# Mutating a nanobody against ribonuclease VapC

The target was ribonuclease VapC from Actinomycetota: MGLAAHFLGDTSAVARVTKPAVAQRLIPLIEAGLVARCTVTDLEAGISARNGRDWKHTRHVRSPWPQATIDQDVMDRAFEVQGALAVDGLHRTVKLGDLLIAAAAERAGLVVLHYDRDFDRIATITGQPTEWVAPPGTAD

The binder began as this nanobody: EVQLVESGGGLVQPGRSLTLSCAASGFTVSTFYMGWYRQAPGKQRELVAAIYDTSIRYADSVKGRFTISRDNAKNSIYLQMNSLRPEDTALYYCAAEDVTTPKEYWGQGTQVTVSS

Folding the sequences together gives this model.
């Protein structure tokens, strides 16, 4: 029974945890139980593993994080948002994973914590809260 | 000593409004995670709304009806509850967390009952 997560941690933020500006903010939030994962971010983290042991370690470290659901409603919402981006010709500029992560966060009422301009573009459609983990340009 | 004191609960008719208050002492509300949680009989405690730094989140069931706010001068947070429904009946808790040294603090709760 703890506090609910506040953020959904996008891979763009979490992968930058070795950078001091990101670590300073992100690590306390993770340790406080405020950063959620979802299956898409789990899959993205798993792609970076060099072998099965490394993959199991990655899963172990992430397993205590609160989990945001990916279901058909999330998939359908991501597709709807892609359609809205397509009206302005922007559908090819936003990665598939980012659409799914944003939809999962929107459904769960979580703030996307990221380091990726894709979420600014998505938010112009959805109005959902998103937040840079560090100021743009400071953690490239 | 950290303390959280909720107030503002009561019995109200469906469709009416209530404002809950949580007065904090022993820390500065602007530097902590702050949230409202509720627990109905026989159910698990659930998030209603939370504020951290400039970020706010709401449970889906209350979005558009409830508003969390923070008043740094009074070191308090509030929950404005509009268009109340019987399903909102619950014990409402104020919660806080020091993110830098993760420790949860909970108030005693204030009862909200929505009934004809």
């Amino acid at each position: 029974m703890g506090l609910a997560a506040h953020f959904l941690g996008d891979t763009s933020a979490v992968a930058r945890v070795t950078k001091p500006a990101v670590a300073q903010r992100l690590i306390p939030l993770i340790e406080a139980g405020l950063v959620a994962r979802c299956t898409v971010t789990d899959l993205e983290a798993g792609i970076s593993a060099r072998n099965g042991r490394d993959w199991k370690h990655t899963r172990h470290v992430r397993s205590p994080w609160p989990q945001a659901t990916i279901d058909q409603d999330v998939m359908d919402r991501a597709f709807e948002v892609q359609g809205a981006l397509a009206v302005d010709g922007l559908h090819r500029t936003v990665k598939l994973g980012d659409l799914l992560i944003a939809a999962a966060a929107e459904r769960a009422g979580l703030v996307v914590l990221h380091y990726d301009r894709d979420f600014d573009r998505i938010a112009t459609i959805t109005g959902q809260p998103t937040e840079w983990v560090a100021p743009p340009g400071t953690a490239d | 000593e950290v303390q959280l004191v909720e107030s503002g609960g009561g019995l109200v008719q469906p469709g009416r409004s209530l404002t809950l208050s949580c007065a904090a002492s022993g820390f500065t509300v602007s530097t902590f995670y702050m949230g409202w949680y509720r627990q109905a009989p026989g159910k698990q405690r659930e998030l209603v709304a939370a504020i951290y730094d400039t970020s706010i989140r709401y449970a889906d069931s209350v979005k558009g009806r409830f508003t969390i706010s923070r008043d740094n001068a009074k070191n308090s947070i509030y929950l404005q509850m509009n268009s109340l429904r019987p399903e909102d009946t619950a014990l409402y808790y104020c919660a806080a967390e020091d993110v830098t040294t993760p420790k949860e603090y909970w108030g005693q709760g204030t009862q909200v009952t929505v009934s004809s």

The site combined the target's N-terminal stretch (M1 to F7), a helical surface from R25 to A32, and nearby L34, A108 to V111, and E131. Numbering is sequential along each chain and follows no antibody scheme. All structures and binding effects described here were computed, not measured.

## 1. E97->F

The CDR3 mutation E97->F outperformed the starting nanobody in silico. Glutamate had lain against target L3 and A32, and phenylalanine kept these contacts while reaching P28 and L34. A hydrophobic ring probably suited this nonpolar patch better than a carboxylate.

Elsewhere, binder D53 gained a salt bridge to target R25, binder P102 left target A32, and binder E104 lost its contact with target G2 and its hydrogen bond to the L3 backbone. This design became the parent sequence.

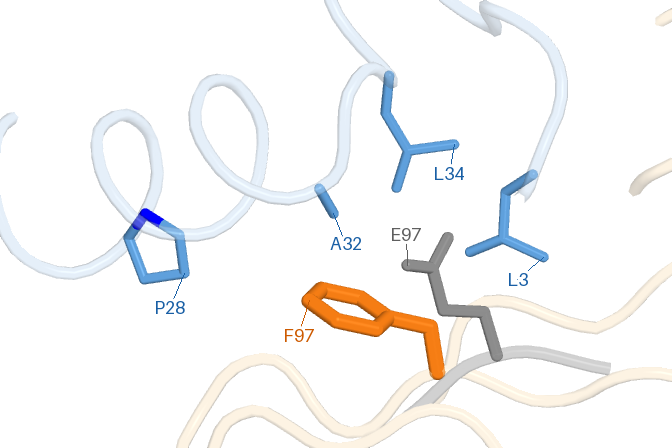
E97->F beside target L3, P28, A32 and L34, with the old side chain gray, the new one orange and target residues blue. Throughout, dashed lines are the polar contacts of just the one model drawn; the text counts only contacts that most of the models share.

## 2. Y33->E

With Y33->E in CDR1, the design ranked far lower than the parent sequence and was dropped. Tyrosine had rested against target L3, H6 and L34. The variant could not be placed reliably, so its contacts were unknown, but a charged group plausibly made a poor substitute beside the leucines.

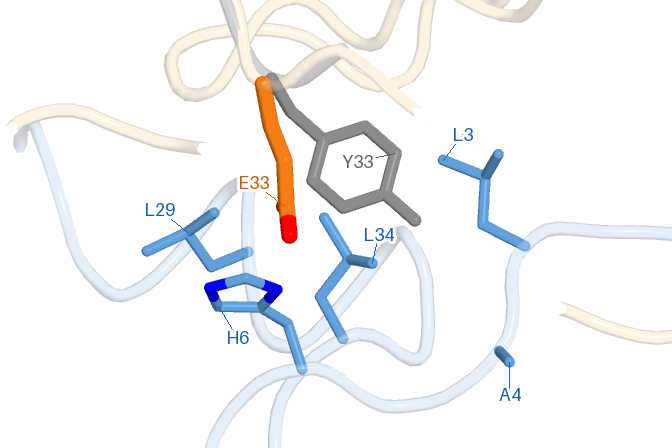
Y33->E, overlaid on the earlier design's pose, with target L3, A4, H6, L29 and L34.

## 3. Y52->W

The design carrying Y52->W in CDR2 was predicted to bind more weakly, so tyrosine stayed. Tryptophan retained the contacts with target H6, F7 and L29 and added L34. However, binder Y33 lost its own contact with L34, and the polar links from binder D53 and S55 to target R25 and E131, respectively, disappeared. The larger ring apparently fitted at its neighbors' expense.

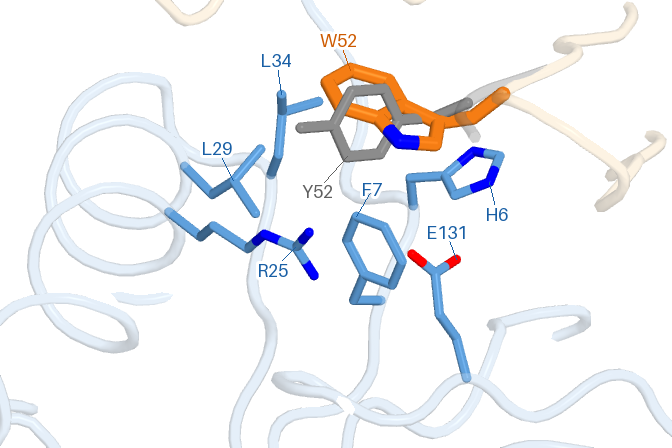
Y52->W among target H6, F7, R25, L29, L34 and E131.

## 4. P102->R

P102->R, in CDR3, ranked higher and was carried forward. Proline had only grazed target P28, whereas arginine settled against it and formed a salt bridge with target E31. A long, positive side chain seemed well matched to this acidic spot on the helix. The parent sequence now held E97->F + P102->R.

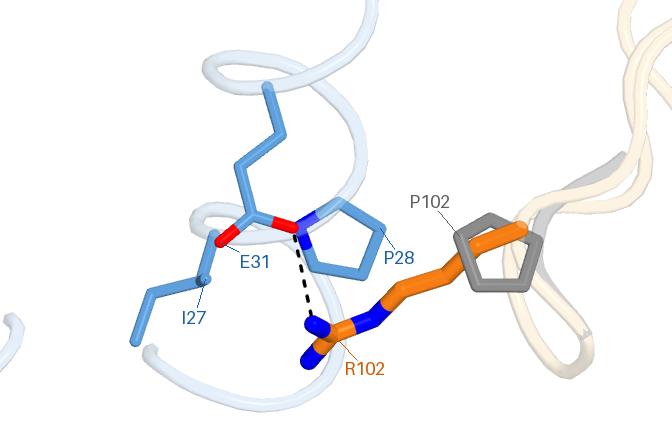
P102->R next to target I27, P28 and E31.

## 5. F97->N

F97->N underperformed the parent sequence by a wide margin in silico and was discarded. Phenylalanine had covered target L3, P28, A32 and L34, but asparagine reached only L3. Binder R102 also shifted its packing from target P28 to E31. The short polar amide probably left too much of the hydrophobic patch uncovered.

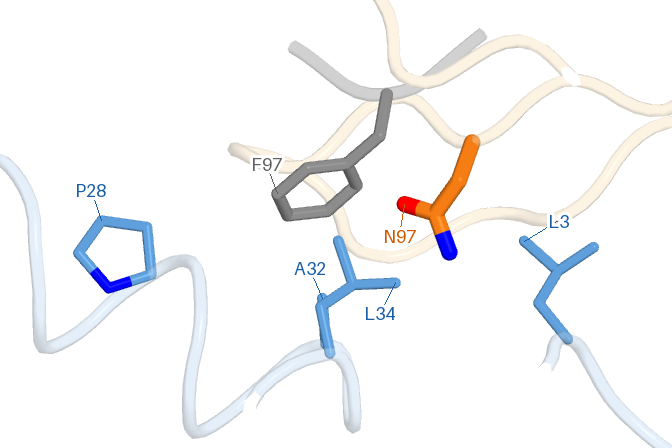
F97->N with target L3, P28, A32 and L34.

## 6. Y52->P

The Y52->P design was expected to be a much weaker binder, and the parent sequence stood. Tyrosine had contacted target H6, F7 and L29, while the proline variant gave no dependable binding geometry. Loss of the aromatic surface, distortion of the CDR2 backbone, or both could have been responsible.

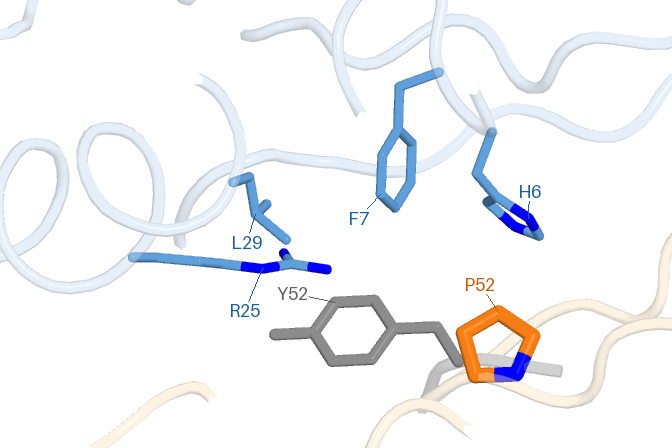
Y52->P near target H6, F7, R25 and L29.

## 7. F97->M

F97->M ranked about level with the parent sequence and was not adopted. Methionine preserved the contacts with target L3, A32 and L34, though not P28. Binder S55 gained a backbone hydrogen bond with target H6 and traded contact with V111 for F7. Binder Y52 lost target H6, and binder R102 moved its packing from target P28 to E31.

Set beside the asparagine result, the tie suggested that hydrophobic bulk mattered more here than aromaticity.

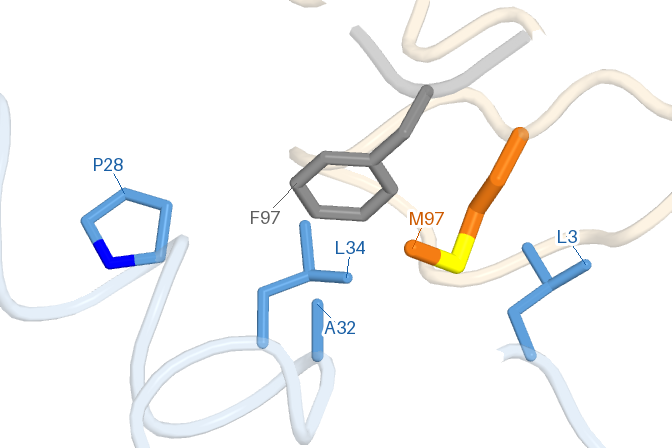
F97->M with target L3, P28, A32 and L34.

## 8. R57->T

The CDR2 mutation R57->T ranked far lower and was set aside. Arginine had hydrogen-bonded to the target backbone at A5, A108 and G109 while lying against H6, G109 and L110. No trustworthy pose emerged with threonine, which was probably too short to bridge these separate stretches of the target.

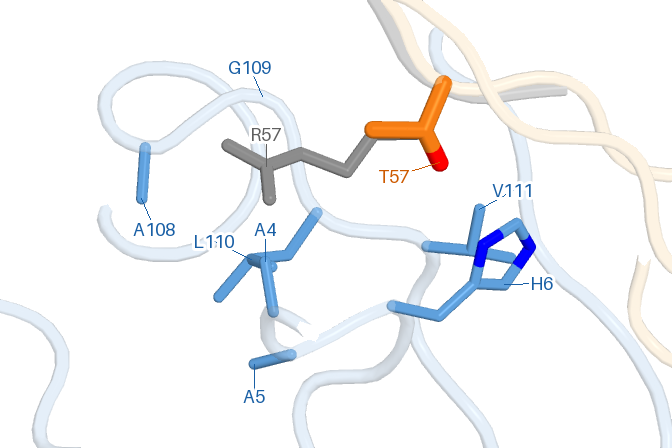
R57->T, overlaid on the earlier design's pose, with target A4 to H6 and A108 to V111.

## 9. R102->K

With R102->K, the nanobody was predicted to bind more weakly, and arginine was retained. Lysine kept the salt bridge to target E31 and leaned against that residue instead of P28. Positive charge alone therefore seemed insufficient to match arginine, whose longer reach and flat guanidinium group may have fitted the helix better.

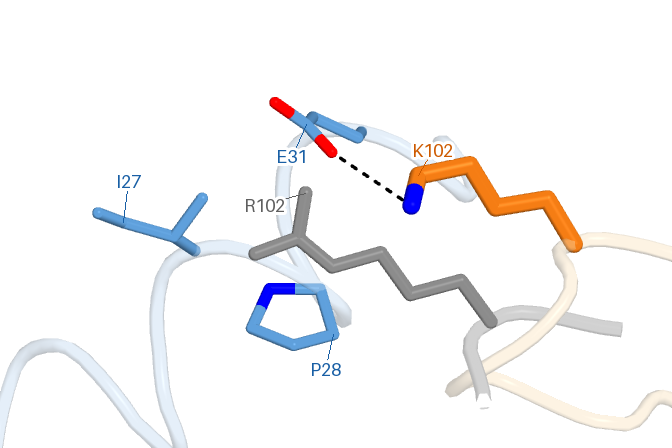
R102->K next to target I27, P28 and E31.

## 10. F97->Y

The F97->Y design was predicted to bind more tightly than the parent sequence. Tyrosine maintained the ring's contacts with target L3, P28, A32 and L34 and added a hydrogen bond to the P28 backbone. Binder R102 also gained packing against target E31. The hydroxyl probably helped by adding a polar anchor without sacrificing hydrophobic coverage. The parent sequence now carried Y97 and R102.

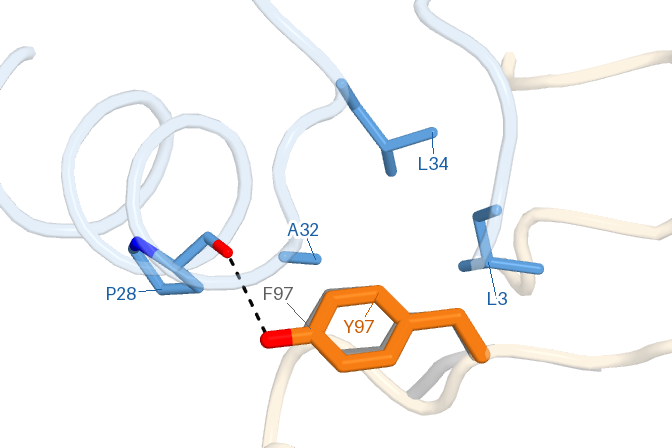
F97->Y with target L3, P28, A32 and L34.

## 11. R57->H

R57->H greatly underperformed in silico and was not kept. Histidine still touched target H6, G109 and L110 and hydrogen-bonded to the G109 backbone, but the bonds to A5 and A108 were gone. Together with the threonine result, this suggested that the site needed arginine's length and its capacity to donate hydrogen bonds in several directions.

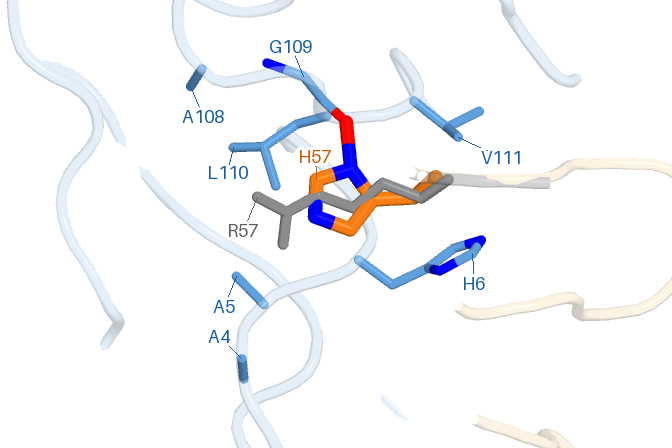
R57->H among target A4 to H6 and A108 to V111.

## 12. D53->Q

D53->Q, in CDR2, left the ranking essentially unchanged, and aspartate remained. Aspartate had formed a salt bridge with target R25 but also sat against the like-charged target E131. Neutral glutamine hydrogen-bonded to R25 and no longer touched E131. The lost attraction and the relieved repulsion may have roughly canceled.

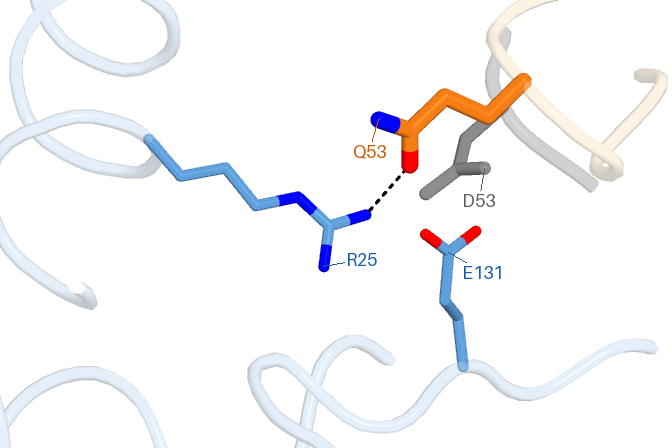
D53->Q with target R25 and E131.

## 13. T100->P

The CDR3 mutation T100->P ranked on a par with the parent sequence, which was retained. Neither threonine nor proline made lasting contact with the target, and the loop apparently tolerated the more rigid residue.

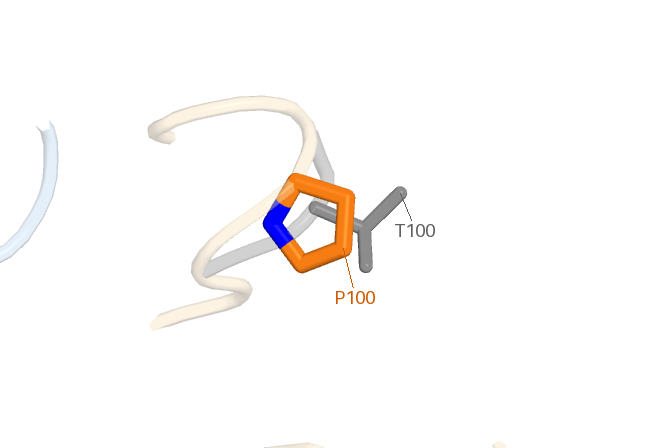
T100->P, with no target residue near enough to be drawn.

## 14. R102->I

A much weaker binder was expected from R102->I, so arginine stayed. It had lain along target P28 and E31 and paired with the latter's charge, whereas isoleucine merely brushed E31. Lysine had preserved the salt bridge and cost less, which suggested that both charge and reach contributed.

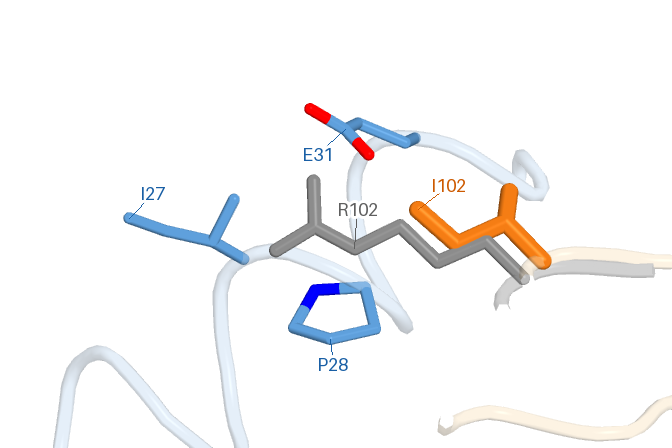
R102->I next to target I27, P28 and E31.

## 15. Y33->R

Y33->R ranked far below the parent sequence and was rejected. Tyrosine had fitted against target L3, H6 and L34, but the arginine variant's placement was too uncertain to assign contacts. Since either charge fared badly here, the position probably favored an uncharged ring.

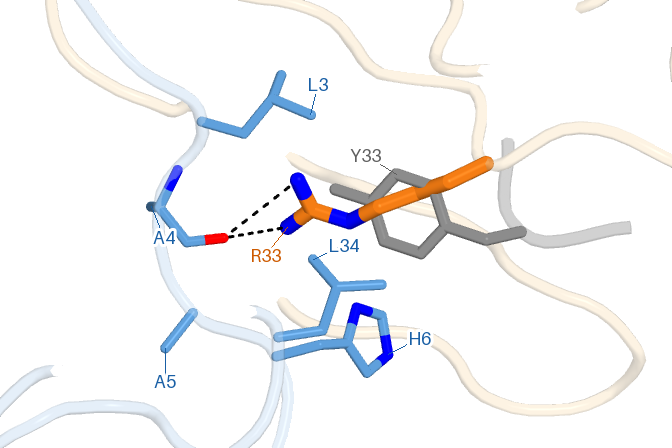
Y33->R near target L3 to H6 and L34.

## The final design and what the target favored

Design 10 was the best overall. It differed from the start by E97->Y + P102->R, ranked far higher, and had a confidently predicted interface.

Its sequence was: EVQLVESGGGLVQPGRSLTLSCAASGFTVSTFYMGWYRQAPGKQRELVAAIYDTSIRYADSVKGRFTISRDNAKNSIYLQMNSLRPEDTALYYCAAYDVTTRKEYWGQGTQVTVSS

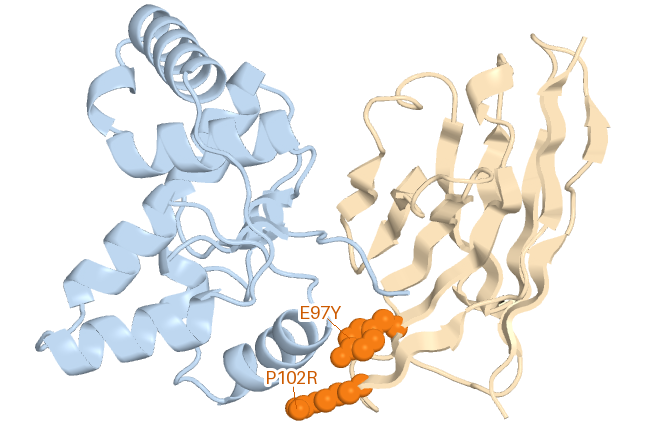
The whole final complex, with the target pale blue, the binder pale orange and side chains that differ from the start as orange spheres.

The predictions favored large, uncharged side chains over the hydrophobic surface around target L3 and L34. Tyrosine did best at binder position 97, where it also bonded to the target backbone, followed by phenylalanine and methionine. Tyrosine also outranked the alternatives tried at binder positions 33 and 52. Arginine was preferred at binder position 57, to span the target backbone at A5, A108 and G109, and at position 102, to pair with target E31. Binder framework residues Y37, R45, L47 and W106 covered the target's N-terminus but were never varied.

The predictions argued against charge at binder position 33, tryptophan or proline at 52, small polar or acidic residues at 97, and shorter replacements for the arginines at 57 and 102. Glutamine at 53 and proline at 100 were tolerated but brought no predicted gain.